# Point mutations in a nanobody against an HdeA/HdeB family protein

The starting design is a 122-residue nanobody (VHH) that sits with all three CDR loops against a largely helical surface of its target, an HdeA/HdeB family protein.

Target sequence: MRALMMGLIGLGLTSGMAAAQGMDPANCAQSAKVVMEAVQARKDGIPQARTERELRRVLDRNAGQQLAEWIYSLPADELTPEVGRSWKAQCEGQ

Starting design: QVQLVESGGGLVQAGGSLRLSCAASGFISSIILMAWFRRAPGKEREFVAAIGTILGNTFYTDSVKGRFTISRDHAKNTVSLQMNSLRPEDTAVYYCAASRLLDPSPESFNYWGQGTRVTVSA

The two are predicted to dock like this:
Amino acid sequence: MRALMMGLIGLGLTSGMAAAQGMDPANCAQSAKVVMEAVQARKDGIPQARTERELRRVLDRNAGQQLAEWIYSLPADELTPEVGRSWKAQCEGQ
Amino acid sequence: QVQLVESGGGLVQAGGSLRLSCAASGFISSIILMAWFRRAPGKEREFVAAIGTILGNTFYTDSVKGRFTISRDHAKNTVSLQMNSLRPEDTAVYYCAASRLLDPSPESFNYWGQGTRVTVSA
């Protein structure tokens, strides 16, 4: 299932709440590519604020901010394809 | 480093409710997943529930679905577990955990709290 925006915004899943369902696998795969582009930007020395602006433009403002904070807070040796795989798994509800 | 501190455990009768809380502090921007695990006497630690820090997606083990609710207070960096309709088999030490990367196994979680004991009497 595709969200209205590319990214995953304001979603929560609990019993009895307005719940986000698991995201469409194609949408999750696409957002994982966006995450890996941001990882590469950090590895290339792009400042967090610049990456954050792009993420907020492509995704929701809050999700983009939090993704940039997460990616730029990781230990440098964890900037591997596992970052995108972790994001995809969370997006898919795994 | 991230520090996790649980609270809210205690003794409760079967059918009752408890709310556990986990306060996170330190370098929390690197955390993508927070979870509750439990260890019952004589058993291995098992997954209970998790919540994604960015998307708010929630995940539950089958035995607690419909009875437990995980939630996160973004502003206060706390995660809570509301436990309703408690059963004696829910008796365990409950641990808050946090991970920088997603992996459902307990070995992959980077940070752990000290645990809070929940005892459900028949």
């Amino acid at each position: 299932m595709r969200a209205l925006m590319m990214g995953l915004i304001g979603l929560g899943l609990t019993s009895g709440m307005a719940a986000a369902q698991g995201m469409d696998p194609a949408n999750c795969a696409q957002s994982a590519k966006v995450v890996m582009e941001a990882v590469q930007a950090r590895k290339d020395g792009i400042p967090q604020a610049r990456t954050e602006r792009e993420l907020r433009r492509v995704l929701d403002r809050n999700a983009g901010q939090q993704l940039a904070e997460w990616i730029y807070s990781l230990p440098a040796d964890e900037l591997t394809p596992e970052v995108g795989r972790s994001w995809k798994a969370q997006c898919e509800g795994q | 480093q991230v520090q996790l501190v649980e609270s809210g455990g205690g003794l409760v009768q079967a059918g009752g409710s408890l709310r556990l809380s986990c306060a996170a502090s330190g370098f929390i921007s690197s955390i993508i997943l927070m979870a509750w695990f439990r260890r019952a006497p004589g058993k291995e630690r098992e997954f209970v529930a998790a919540i994604g820090t960015i998307l708010g997606n929630t995940f539950y083990t089958d035995s607690v679905k419909g009875r437990f609710t995980i939630s996160r207070d973004h502003a206060k960096n706390t995660v809570s577990l509301q436990m309703n309709s408690l059963r004696p088999e829910d008796t365990a030490v409950y641990y808050c955990a946090a991970s920088r990367l997603l992996d459902p196994s307990p070995e992959s979680f980077n940070y752990w709290g000290q645990g809070t004991r929940v005892t459900v009497s028949a």

Residues are numbered sequentially along each chain, not by an antibody scheme. CDR1 lies against target Trp70, Ser73, Trp87 and Gln90. CDR2 reaches from target Ala63 and Leu67 across Trp87 to Gln94, while CDR3 meets the target loop around Glu78 and the helix bearing Val83 and Ser86. All structures and binding changes described here are computed, not measured. Each variant carries one mutation in the parent, the best design up to that point.

(1) If the starting design is mutated by L101T, it is predicted to bind less strongly. Leu101 in CDR3 rests against target Val83 and Ser86, whereas the threonine variant has no reliable pose. A shorter, more polar side chain probably covers the valine less well.

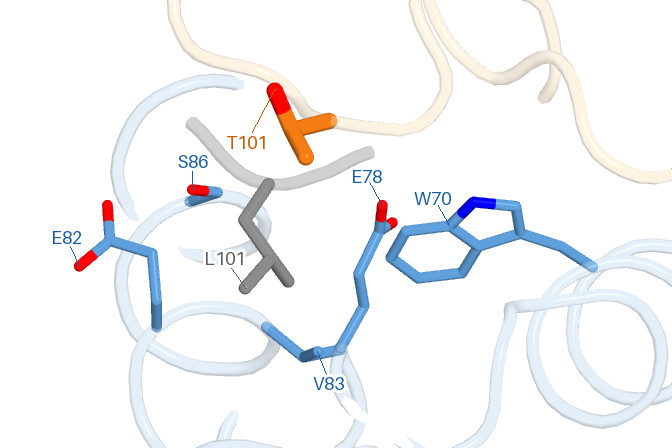
L101T, with the old side chain in gray, the new one in orange and target residues, including Val83 and Ser86, in blue. Each close-up shows one of several predicted models, with close polar atoms joined by dashes; the text counts only contacts that most of the models share.

(2) Here R100I lowers predicted binding. Arg100 in CDR3 forms a salt bridge with target Glu78, lies along target Leu74 and Pro75, and hydrogen-bonds through its backbone to target Trp70. The variant cannot be placed with confidence. Isoleucine is nonpolar and cannot pair with glutamate, which may account for the loss.

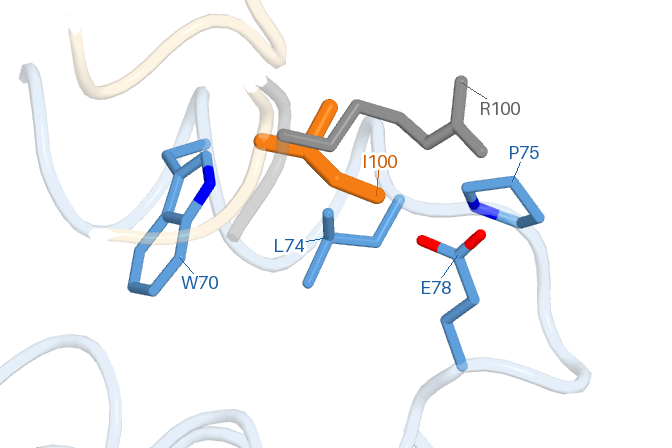
R100I laid onto the parent's pose, with target Trp70, Leu74, Pro75 and Glu78.

(3) The predicted effect of N57D on binding, judged against the parent, is a reduction. Asn57 in CDR2 hydrogen-bonds to the backbone of target Gln90, and with aspartate the binding mode is uncertain. Aspartate is similar in size but charged, and it lacks the amide donor that this bond may need.

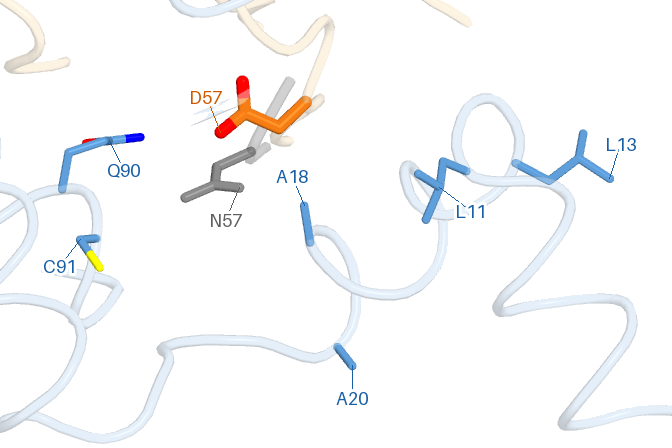
N57D, with target residues including Gln90 and Cys91.

(4) Against the parent, L102F is predicted to make the nanobody a far better binder. Like leucine, Phe102 in CDR3 contacts target Ser86, Ala89 and Gln90 and makes a backbone hydrogen bond to Ser86. Elsewhere, binder Ile54 gains a backbone hydrogen bond to Gln90 and binder Ile32 loses one. Since position 102 keeps its partners, the gain may come from a broad ring covering the same helical face more fully. This variant becomes the parent.

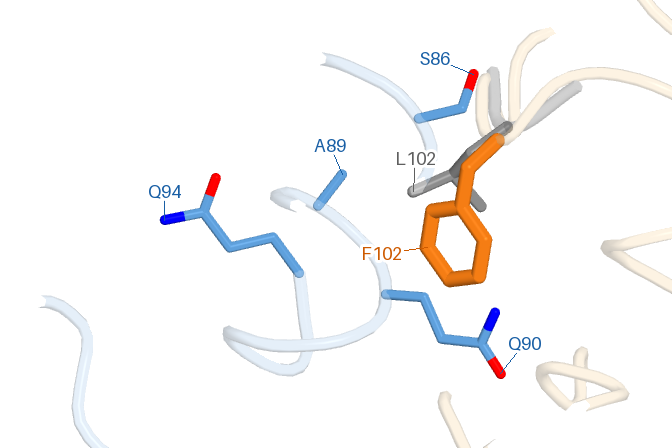
L102F, with target Ser86, Ala89, Gln90 and Gln94.

(5) When I54W is introduced, the modelled complex is much weaker. Ile54 in CDR2 fits among target Ala63, Gln66, Leu67 and Trp87, with its backbone bonded to Gln90. The variant yields no dependable pose. Both side chains are hydrophobic, so the indole is probably too bulky for this space.

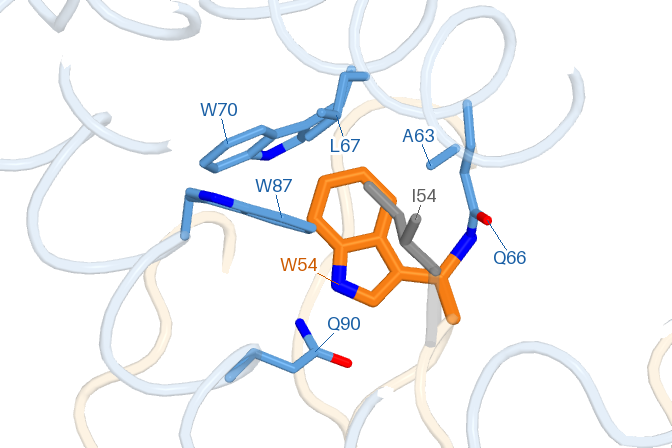
I54W, with target residues including Ala63, Gln66, Leu67 and Trp87.

(6) The S30L variant is predicted to underperform the parent. Ser30 in CDR1 touches target Ser73 and makes a backbone hydrogen bond to target Trp70. In the variant the pose shifts, Leu30 meets target Glu82 instead, and binder Phe59 loses contact with target Gly93. The original arrangement may lack room for leucine.

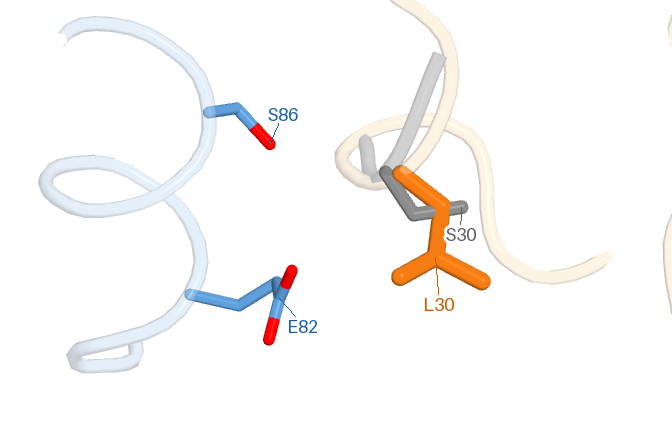
S30L, with the parent laid onto the new pose beside target Glu82 and Ser86.

(7) If the parent is mutated by I32P, it is expected to bind far less strongly. This CDR1 position still touches target Trp70, but the nanobody moves. Binder Ser30 loses its hold on target Trp70 and Ser73, and binder Ile54 loses its backbone bond to target Gln90. New contacts from binder Ile54, Phe59 and Leu101 to target Trp70, Gln90 and Val83, respectively, do not compensate. Proline's constrained backbone plausibly distorts the loop.

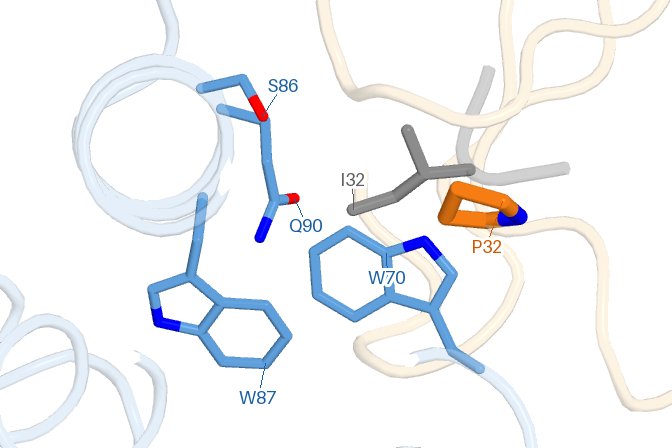
I32P, with target Trp70, Ser86, Trp87 and Gln90.

(8) Here T53D sharply lowers predicted binding. Thr53 in CDR2 hydrogen-bonds to target Gln90 through its backbone, and the variant has no well-defined placement. A backbone contact does not by itself explain this sensitivity, although a charged side chain could disturb the loop that presents it.

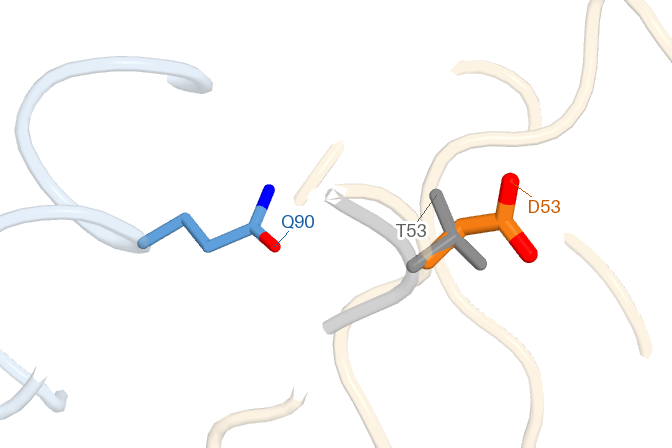
T53D, with target Gln90.

(9) The computed effect of S108G on binding is an improvement over the parent. Neither serine nor glycine at this CDR3 position contacts the target consistently. However, binder Ile32 regains contact with target Trp87, as does binder Leu101 with target Val83 and Ser86. Binder Ile54 and Leu55 lose backbone bonds to target Gln90, and Leu55 no longer rests against it. The benefit appears indirect, perhaps because glycine lets CDR3 settle differently. S108G is carried forward with L102F.

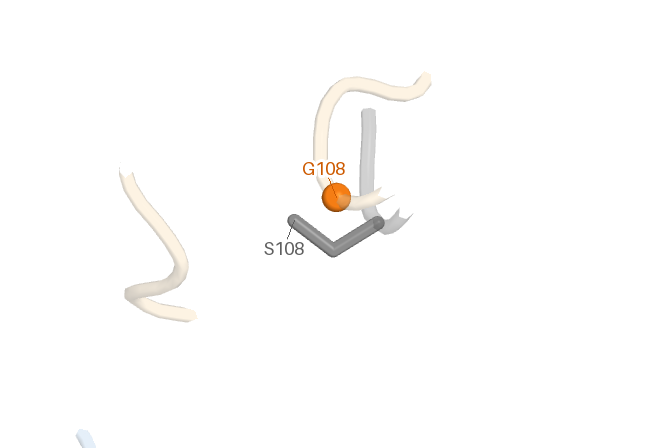
S108G, with no target residue close enough to be drawn.

(10) Against the parent, F27Y is predicted to leave binding essentially unchanged. Either ring at this CDR1 position leans on target Ser73, and the added hydroxyl finds no new partner. The parent keeps Phe27.

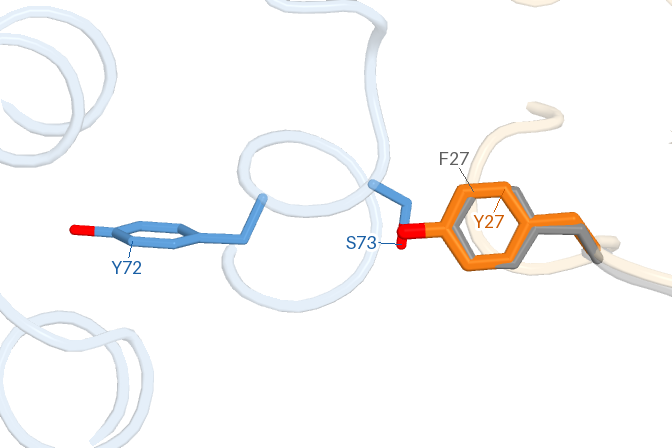
F27Y, with target Tyr72 and Ser73.

(11) When I32L is introduced, the modelled complex is tighter. Ile32 touches target Trp70 and Trp87, and Leu32 keeps both while also reaching target Ser86 and Gln90. Moving the branch one carbon outward seems to fit a similarly hydrophobic side chain more snugly beside the tryptophans. This variant becomes the parent.

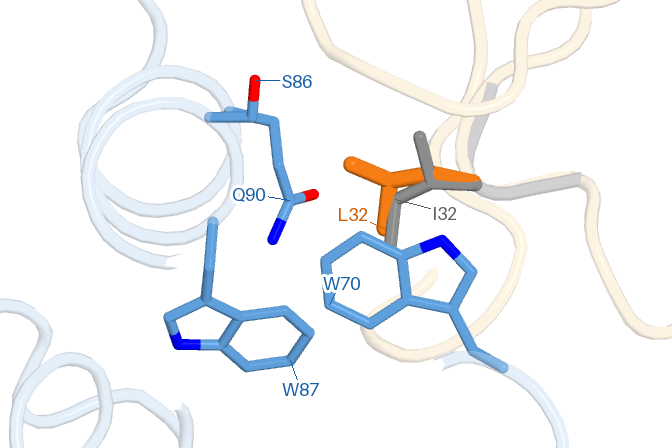
I32L, with target Trp70, Ser86, Trp87 and Gln90.

(12) The L32K variant is predicted to fall far short of the parent. Leu32 nestles against target Trp70, Ser86, Trp87 and Gln90, whereas lysine gives no trustworthy pose. Burying a charge in place of a branched hydrocarbon is the likely cost.

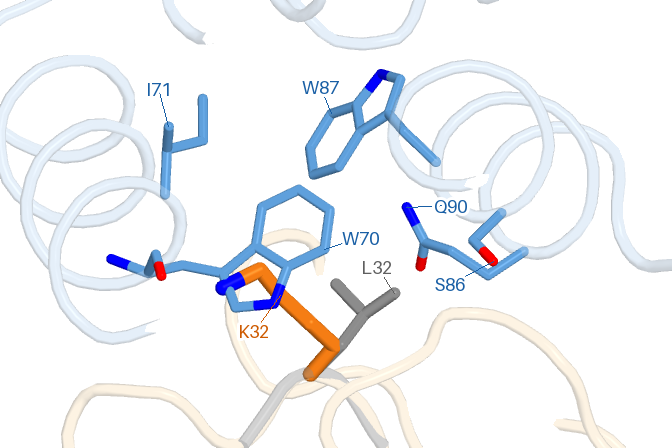
L32K laid onto the parent's pose, with target residues including Trp70 and Trp87.

(13) If the parent is mutated by S99A, it is expected to bind about as strongly. Neither residue at this CDR3 position has a persistent target contact, which suggests that the hydroxyl contributes little. The parent retains Ser99.

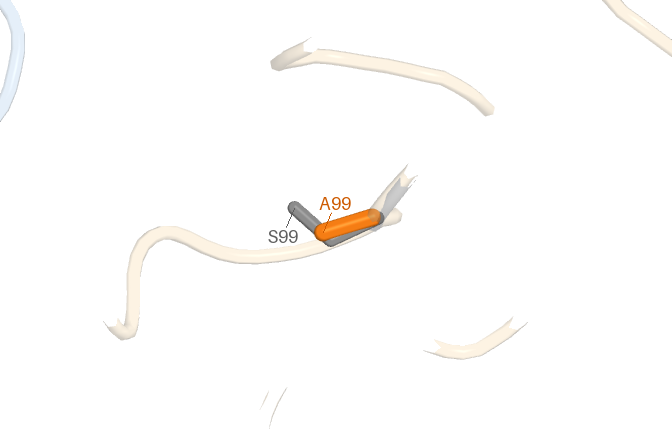
S99A, with no target residue near enough to be shown.

(14) Here R100N greatly lowers predicted binding, and the variant cannot be positioned reliably. Asparagine has neither the charge to pair with target Glu78 nor arginine's length to lie along target Leu74 and Pro75. Taken with R100I, this suggests that neither polarity nor hydrophobicity alone replaces a long, positively charged side chain.

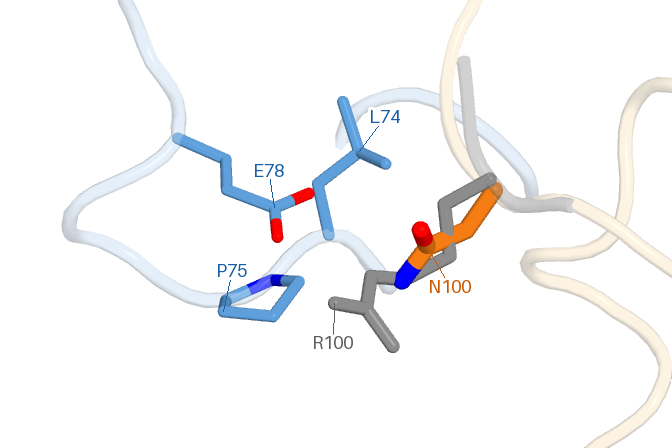
R100N laid onto the parent's pose, with target Leu74, Pro75 and Glu78.

(15) The predicted effect of G52N on binding is a large reduction. Gly52 in CDR2 only grazes target Gln90, while Asn52 presses against it and adds a hydrogen bond. Binder Leu32, meanwhile, loses contact with target Ser86. These contacts do not explain so large a drop, but crowding or loop strain may contribute.

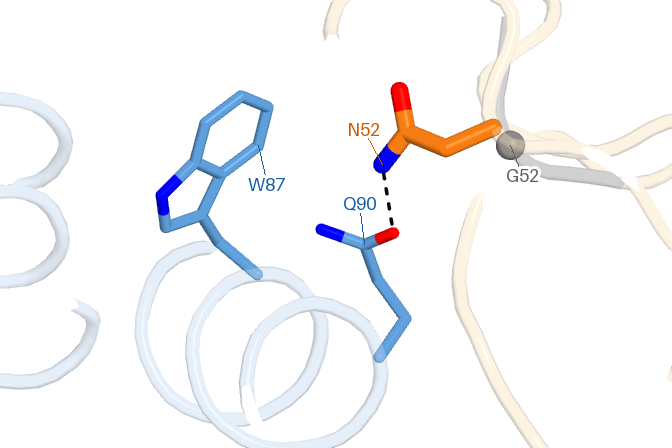
G52N, with target Trp87 and Gln90.

(16) Against the parent, S30T is predicted to give a comparable binder. Thr30 stays against target Ser73 and hydrogen-bonds to its backbone, in place of serine's backbone bond to target Trp70. Given the result with leucine, a small hydroxyl-bearing residue appears to suit this position. Ser30 remains in the parent.

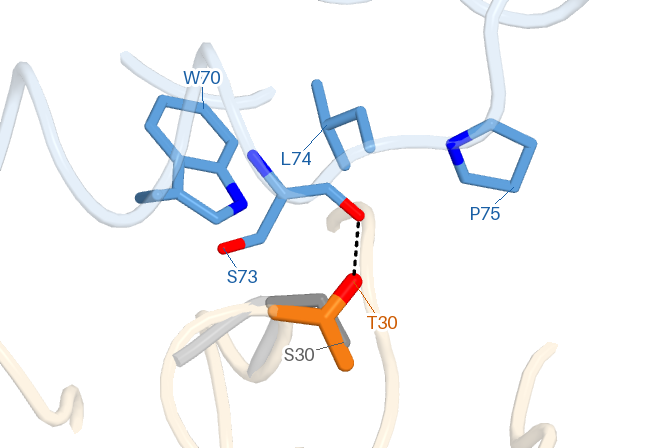
S30T, with target Trp70, Ser73, Leu74 and Pro75.

(17) When F27H is introduced, the modelled complex is about as tight as before. His27 preserves the contact with target Ser73 and adds a hydrogen bond to its backbone, while binder Asn57 gains one to target Gln90. These bonds may merely replace bonds to water. The mutation is not carried forward.

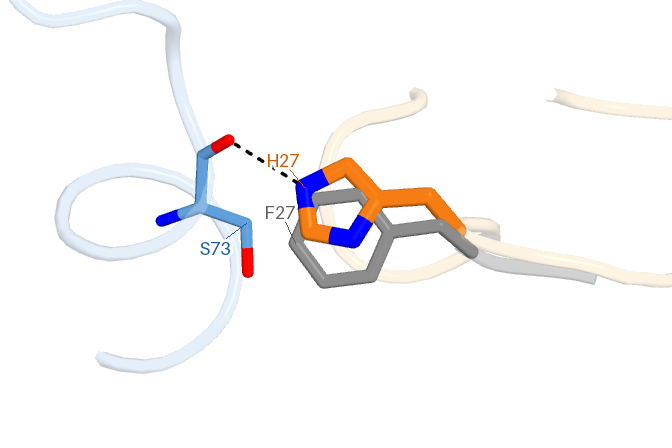
F27H, with target Ser73.

The best design in the series is variant 11, which combines I32L, L102F and S108G. It is predicted to bind far better than the starting design, and its interface is modelled with confidence.

Final design: QVQLVESGGGLVQAGGSLRLSCAASGFISSILLMAWFRRAPGKEREFVAAIGTILGNTFYTDSVKGRFTISRDHAKNTVSLQMNSLRPEDTAVYYCAASRLFDPSPEGFNYWGQGTRVTVSA

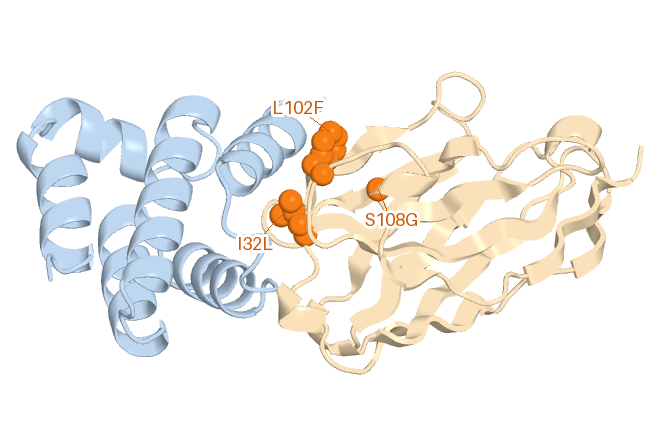
The whole final complex, with the target in pale blue, the binder in pale orange and side chains that differ from the start as orange spheres.

The predictions favor a binder that covers target Trp70 and Trp87 with medium-sized aliphatic side chains, namely leucine at binder position 32 and isoleucine at 54. Along the target helix from Val83 to Gln90, they favor leucine at binder position 101 and phenylalanine at 102. The preferred polar anchors are binder Arg100, paired with target Glu78, and binder Asn57, bonded to the backbone of target Gln90. Glycine is favored at binder positions 52 and 108, while position 27 accepts any of the rings compared and position 30 accepts serine or threonine.

The changes to avoid in the binder, by the same predictions, are lysine or proline at 32, aspartate at 53 or 57, much added bulk at 30, 52 or 54, a shorter uncharged residue at 100, and a small polar one at 101. On this surface, close nonpolar fit and a preserved salt bridge appear to count for more than extra hydrogen bonds.